# Shaping a nanobody against a RelE/ParE family toxin

The target is a RelE/ParE family toxin, or possibly one domain of it, from a type II toxin-antitoxin system of Coriobacteriales. Its binding site is helical, with hydrophobic side chains lying among acidic ones and an arginine.

Target sequence: MAYSIQQTQGFSDQLEDTVDYILTTLHSPQAARSLLDAYEQTLRLIKQSPTWLPVDQAASARFDTVIYKVSVRSYLLRYWVDEASSTVHLISFRHQSRDYTTFMDHDAADEN

Starting nanobody: EVQLVESGGGLVQAGGSLRLSCVASGIISDSNWYAWYRQPPGNERDWVATIWGDLRLRADSVKGRFTVSRDNAKNTLYLQMNSLEPEDTATYYCWDFDNDIWGQGTLVTVSS

The nanobody meets the site with its three binding loops, CDR1 to CDR3, and part of its framework. Residues are numbered sequentially along each chain, without an antibody numbering scheme. Every structure and binding outcome here comes from a computer prediction, and none from a measurement.

## 1. L55Y and R56N

In the binder's CDR2, Leu55 rests against the target's Leu36 and Tyr39, while Arg56 grazes Glu16. True or false: L55Y with R56N changes predicted binding very little?

False; predicted binding deteriorates, and the starting design stays. The variant has no reliable pose. Tyrosine may be too bulky, or the lost positive charge may matter near an acidic patch, but the two effects cannot be separated.

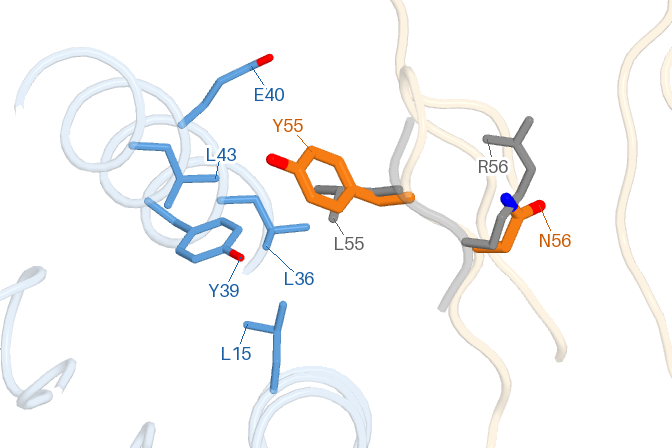
L55Y and R56N near the target's Leu36 and Tyr39, with old side chains gray, new ones orange and target residues blue. Throughout, dashed lines are the polar contacts of just the one model drawn; the description keeps to bonds found in a majority of the models.

## 2. F97E

The binder's Phe97, in CDR3, lies against the target's Pro29 and Arg33. How should the F97E variant rank against the starting design?

Far below it in the prediction, with no dependable pose. Glutamate might seem a natural partner for arginine, but it probably cannot replace a flat ring covering proline and the arginine's hydrocarbon stem.

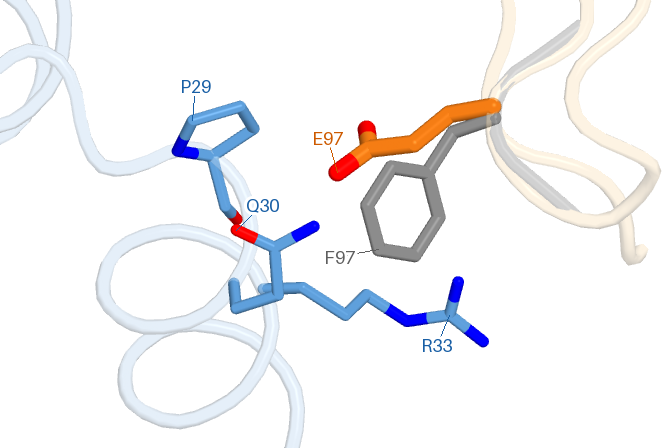
F97E laid onto the earlier pose, beside the target's Pro29, Gln30 and Arg33.

## 3. R58I and F97G

The binder's Arg58, in CDR2, holds the target's Glu16 through a salt bridge and a backbone hydrogen bond, and Phe97 covers Pro29 and Arg33. Do R58I and F97G reduce affinity?

Yes, predicted affinity falls sharply, and no convincing complex forms. Losing the ring again is a plausible cause, though the charge pair is removed too.

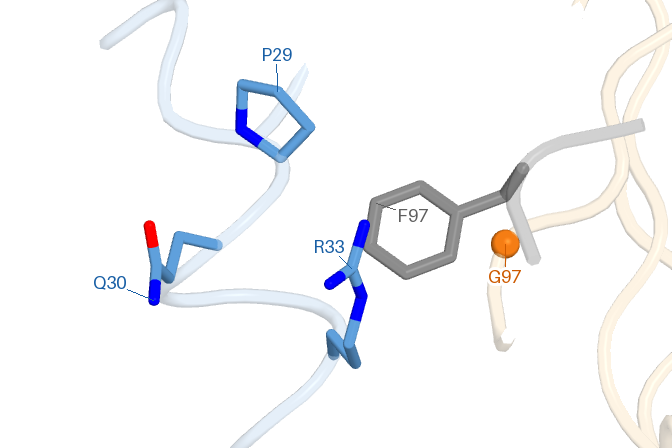
F97G beside the target's Pro29, Gln30 and Arg33.

## 4. L57F

The binder's Leu57, in CDR2, sits among the target's Leu15, Glu16, Val19 and Leu36. Does L57F disrupt the association?

No, the modelled association is promoted, and this variant becomes the best design so far. Phe57 keeps the same partners, although the binder's Trp47 loses touch with Val19. The larger ring probably fills this mostly hydrophobic patch more completely.

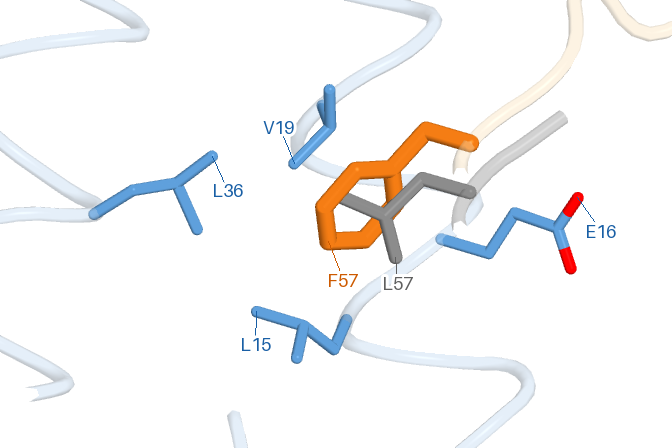
L57F among the target's Leu15, Glu16, Val19 and Leu36.

## 5. F57E and D98K

The binder's Phe57 now occupies that patch, while Asp98 in CDR3 forms a salt bridge with the target's Arg33. Is the variant with F57E and D98K a stronger binder?

No, it is predicted to be much weaker and has no trustworthy pose. Either mutation could be responsible: one puts an acid among hydrophobic groups next to Glu16, and the other sets two positive charges together.

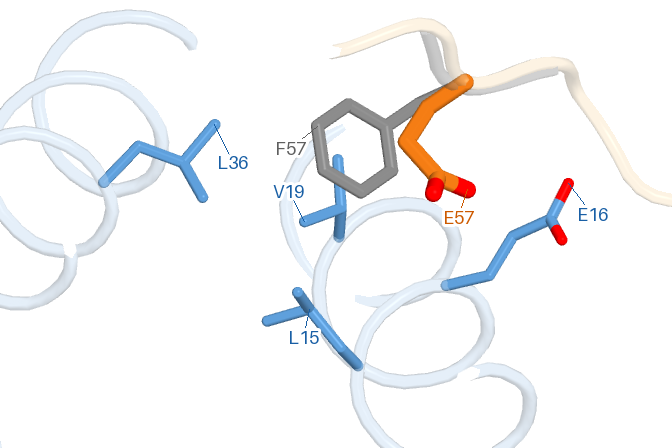
F57E laid onto the earlier pose, among the target's Leu15, Glu16, Val19 and Leu36.

## 6. F57R

F57R offers a positive charge where the binder's ring touches the target's Leu15, Glu16, Val19 and Leu36. True or false: computed binding changes very little?

False; computed binding deteriorates greatly, and the pose becomes uncertain. Any attraction to Glu16 apparently fails to repay the cost of placing a charge against leucine and valine.

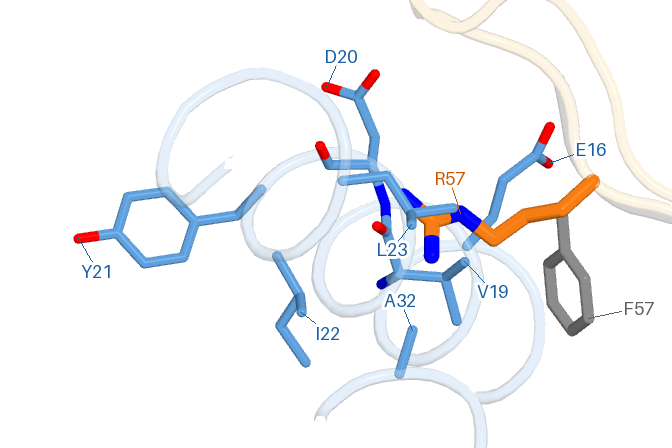
F57R laid onto the earlier pose, near the target's Glu16, Val19, Asp20 and Leu23.

## 7. W95Y and F97G

In the binder's CDR3, Trp95 touches the target's Pro29, and Phe97 now spans Pro29, Gln30 and Arg33. Where should W95Y with F97G rank against the best design so far?

Far below it, according to the model, which finds no settled pose. Both mutations shrink the cover over Pro29. The result fits a need for Phe97 but cannot tell us whether Tyr95 alone is tolerated.

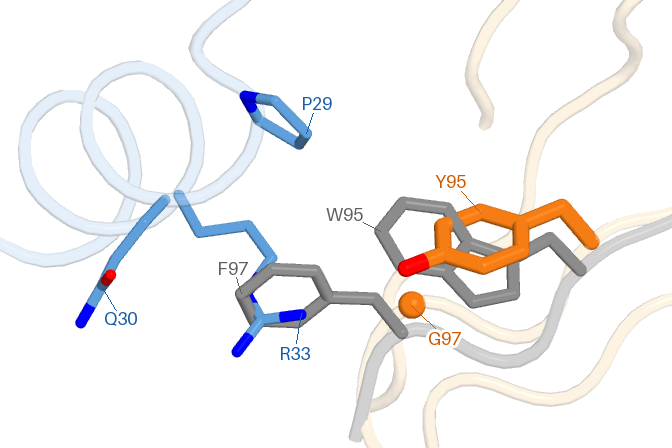
W95Y and F97G beside the target's Pro29, Gln30 and Arg33.

## 8. R58P

The binder's Arg58 still forms its salt bridge with the target's Glu16. Does R58P reduce affinity?

Yes, predicted affinity drops steeply. Pro58 only brushes Glu16. Besides removing the charge, proline restricts the backbone and lacks an amide hydrogen, so it may distort the segment that presents Phe57.

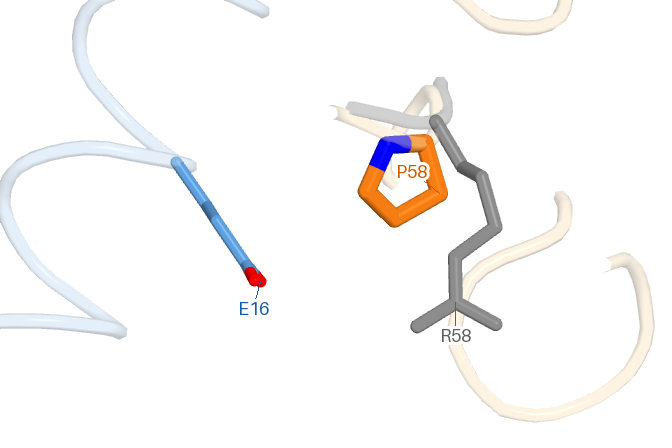
R58P beside the target's Glu16.

## 9. G53L

The binder's Gly53, in CDR2, makes no consistent contact with the target. Does G53L disrupt the association?

No, association is predicted to improve, making this the best design so far. Leu53 reaches the target's Glu40. Even a glutamate has a nonpolar stem, and leaning on it probably extends the interface.

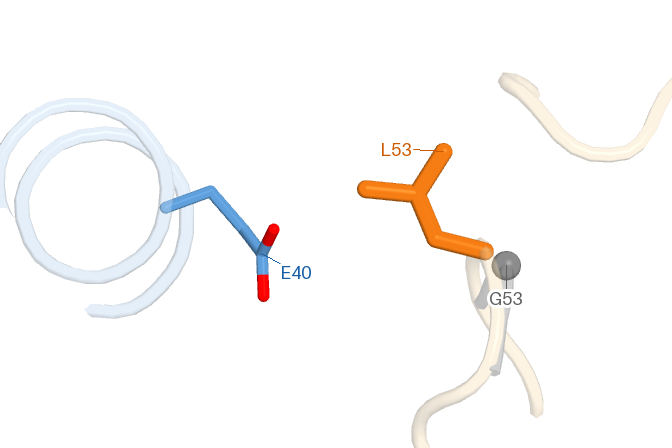
G53L beside the target's Glu40.

## 10. T50F and D98S

The binder's Thr50, in CDR2, only skims the target's Leu23, and Asp98 pairs with Arg33. Do T50F and D98S make a stronger binder?

No, a far weaker one in the prediction, without a credible pose. Phenylalanine may crowd the interface, and serine cannot make the salt bridge. Either could account for the loss.

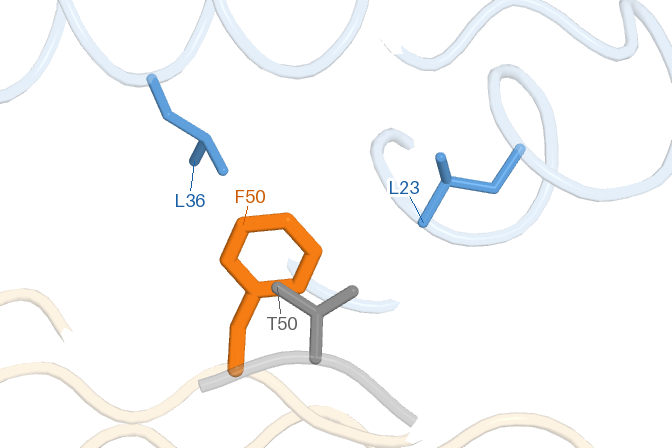
T50F near the target's Leu23 and Leu36.

## 11. R58Y

R58Y puts a neutral ring in place of the binder's salt bridge to the target's Glu16. True or false: predicted binding changes very little?

True, and the best design so far keeps Arg58. Tyr58 makes only a glancing contact with the target's Asp20. The salt bridge thus seems dispensable, which suggests that proline's penalty comes mainly from its effect on the backbone.

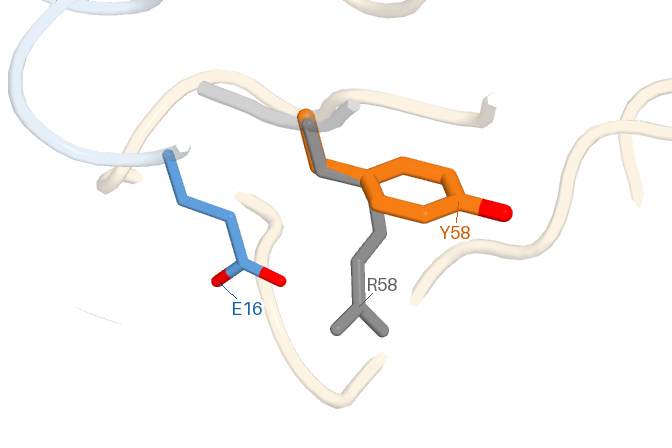
R58Y with the target's Glu16.

## 12. F57W

F57W enlarges the binder's ring among the target's Leu15, Glu16, Val19 and Leu36. How should it rank against the best design so far?

Far below it, with no reliable complex predicted. The patch appears to have a size limit: phenylalanine improves on leucine, but tryptophan's double ring is probably too large or the wrong shape.

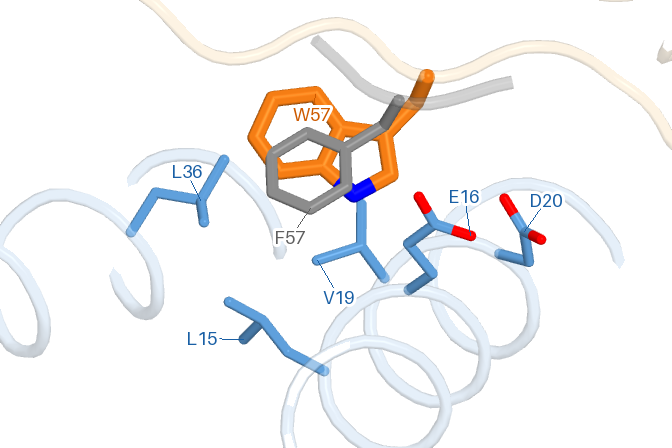
F57W among the target's Leu15, Glu16, Val19, Asp20 and Leu36.

## 13. W52Y

The binder's Trp52, in CDR2, lies across the target's Arg33, Leu36, Asp37 and Glu40. Does W52Y reduce affinity?

No, computed affinity holds about steady, and the mutation is not kept. Tyr52 hydrogen-bonds to Arg33 and Asp37 but packs against only Arg33 and Leu36. The polar gains may roughly offset the smaller covered surface.

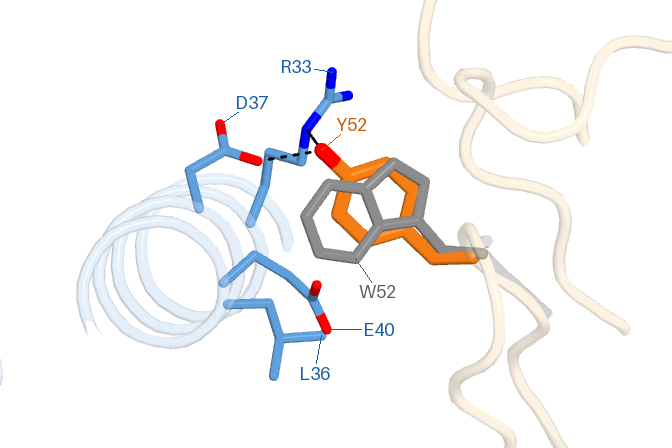
W52Y beside the target's Arg33, Leu36, Asp37 and Glu40.

## 14. L53H and A59H

The binder's Leu53 leans on the target's Glu40, while Ala59, also in CDR2, lies just within reach of Asp20 and Thr24. Do L53H and A59H disrupt the association?

Yes, the modelled association is badly disrupted. His53 scarcely reaches Glu40, while His59 settles against Thr24. Elsewhere, the binder's Trp33 gains contact with Leu23, and Arg58 regains its backbone hydrogen bond to Glu16. Lost leucine packing or crowding at position 59 may outweigh these gains, but the contacts do not decide the matter.

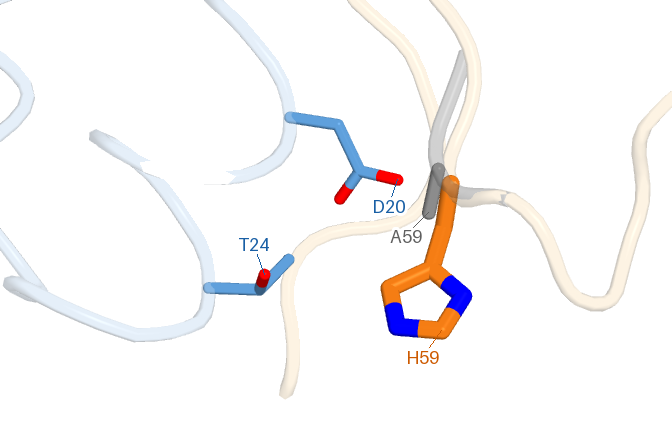
A59H beside the target's Asp20 and Thr24.

## 15. W33A

The binder's Trp33, in CDR1, presses against the target's Ala32, Arg33 and Leu36. Is the W33A variant a stronger binder?

No, it is expected to be much weaker, and its pose is unresolved. Trimming the ring to a methyl group probably leaves a gap in the middle of the interface.

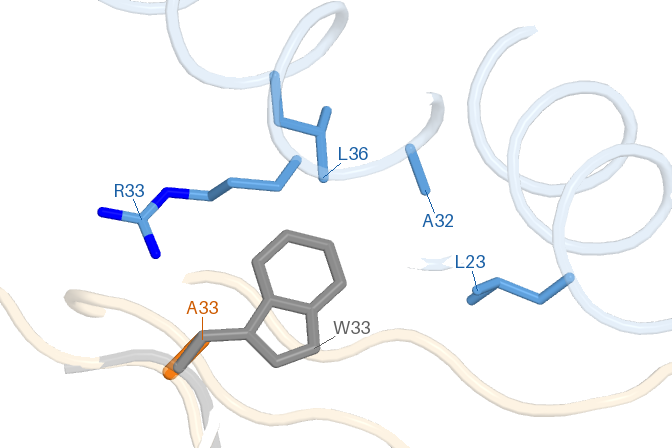
W33A laid onto the earlier pose, near the target's Leu23, Ala32, Arg33 and Leu36.

## 16. W33F and W52Y

The binder's Trp33 and Trp52 both touch the target's Arg33 and Leu36, with the first also reaching Ala32 and the second Asp37 and Glu40. True or false: W33F with W52Y changes predicted binding very little?

False; predicted binding improves, and both mutations enter the best design so far. Phe33 retains Ala32 and Arg33. Tyr52 hydrogen-bonds to Arg33 and Asp37 and packs against both, as well as Leu36, which the binder's Leu55 now also contacts.

Since W52Y alone makes little difference, the gain seems to need W33F, either by itself or in partnership. The smaller rings may let their neighbours settle more closely.

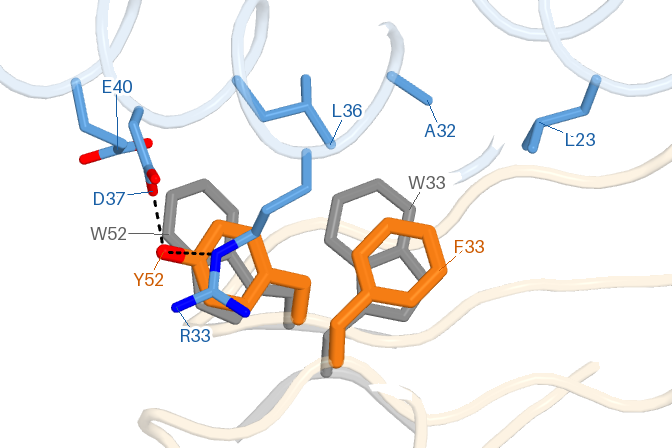
W33F and W52Y around the target's Ala32, Arg33, Leu36 and Asp37.

## 17. D98E

The binder's Asp98 forms a salt bridge with the target's Arg33, and D98E lengthens it by one carbon. Where should this variant rank against the best design so far?

Far below it in the prediction, although Glu98 keeps the bridge. The binder gains some contacts, including a backbone hydrogen bond between its Ser31 and Arg33. However, its Leu55 leaves Leu36, Lys63 leaves Glu16, and Asp60 loses a backbone hydrogen bond to Asp20. The extra length may nudge the whole interface, though the contacts do not clearly explain so large a loss.

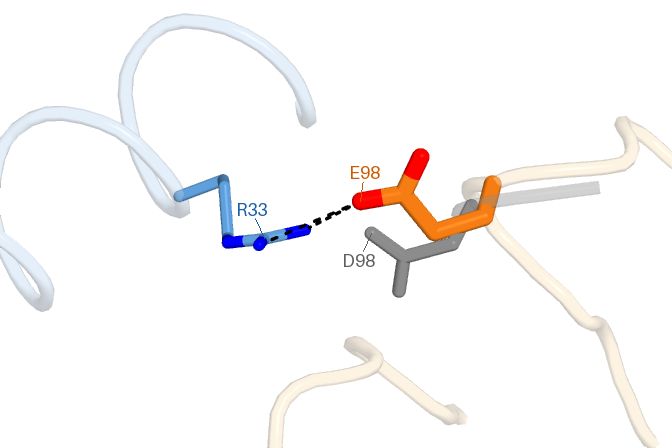
D98E beside the target's Arg33.

## 18. L55M

The binder's Leu55 nestles against the target's Leu36, Tyr39 and Glu40. Does L55M reduce affinity?

Yes, predicted affinity falls a long way, and the mutation is dropped. The pose shifts, placing Met55 against Leu15 and Glu16. The binder's Phe33 and Ser31 gain contacts, but Tyr52 loses its hydrogen bonds and Trp47 leaves Asp20. Leucine's branched shape may hold the loop in place in a way that flexible methionine cannot.

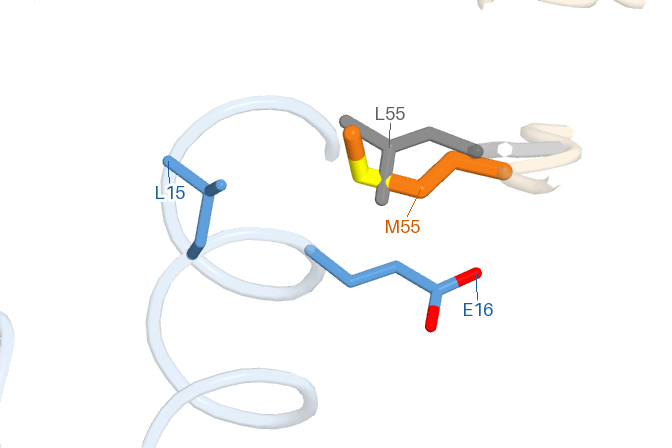
L55M near the target's Leu15 and Glu16, with the old binder laid onto the new pose.

## What this target wants from a binder

The best design overall is variant 16, carrying W33F, W52Y, G53L and L57F. It is predicted to bind far better than the starting nanobody, with a confidently modelled interface.

Final nanobody: EVQLVESGGGLVQAGGSLRLSCVASGIISDSNFYAWYRQPPGNERDWVATIYLDLRFRADSVKGRFTVSRDNAKNTLYLQMNSLEPEDTATYYCWDFDNDIWGQGTLVTVSS

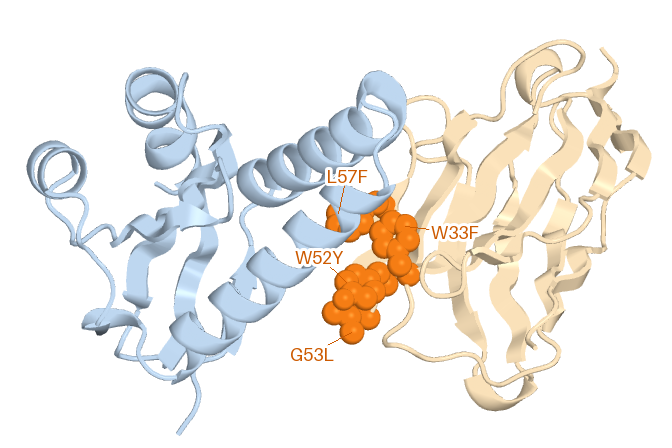
The final complex, with the target pale blue, the binder pale orange and the side chains that differ from the start as orange spheres.

The predictions favor closely fitted nonpolar side chains in CDR2: Phe57 on the target's Leu15, Val19 and Leu36, Leu55 by Leu36 and Tyr39, and Leu53 against Glu40. Around the target's Arg33, they favor Phe33 together with a hydrogen-bonding Tyr52, a ring at position 97 that also covers Pro29, and the short acid Asp98. Position 58 accepts arginine or tyrosine. The binder's Trp47 and Trp95 also pack against the target, but neither is tested alone.

The predictions disfavor charge or tryptophan at binder position 57, alanine at 33, glutamate at 97 or 98, proline at 58 and methionine at 55. Size and shape appear to matter throughout, so even a substitution that preserves charge or hydrophobicity needs checking.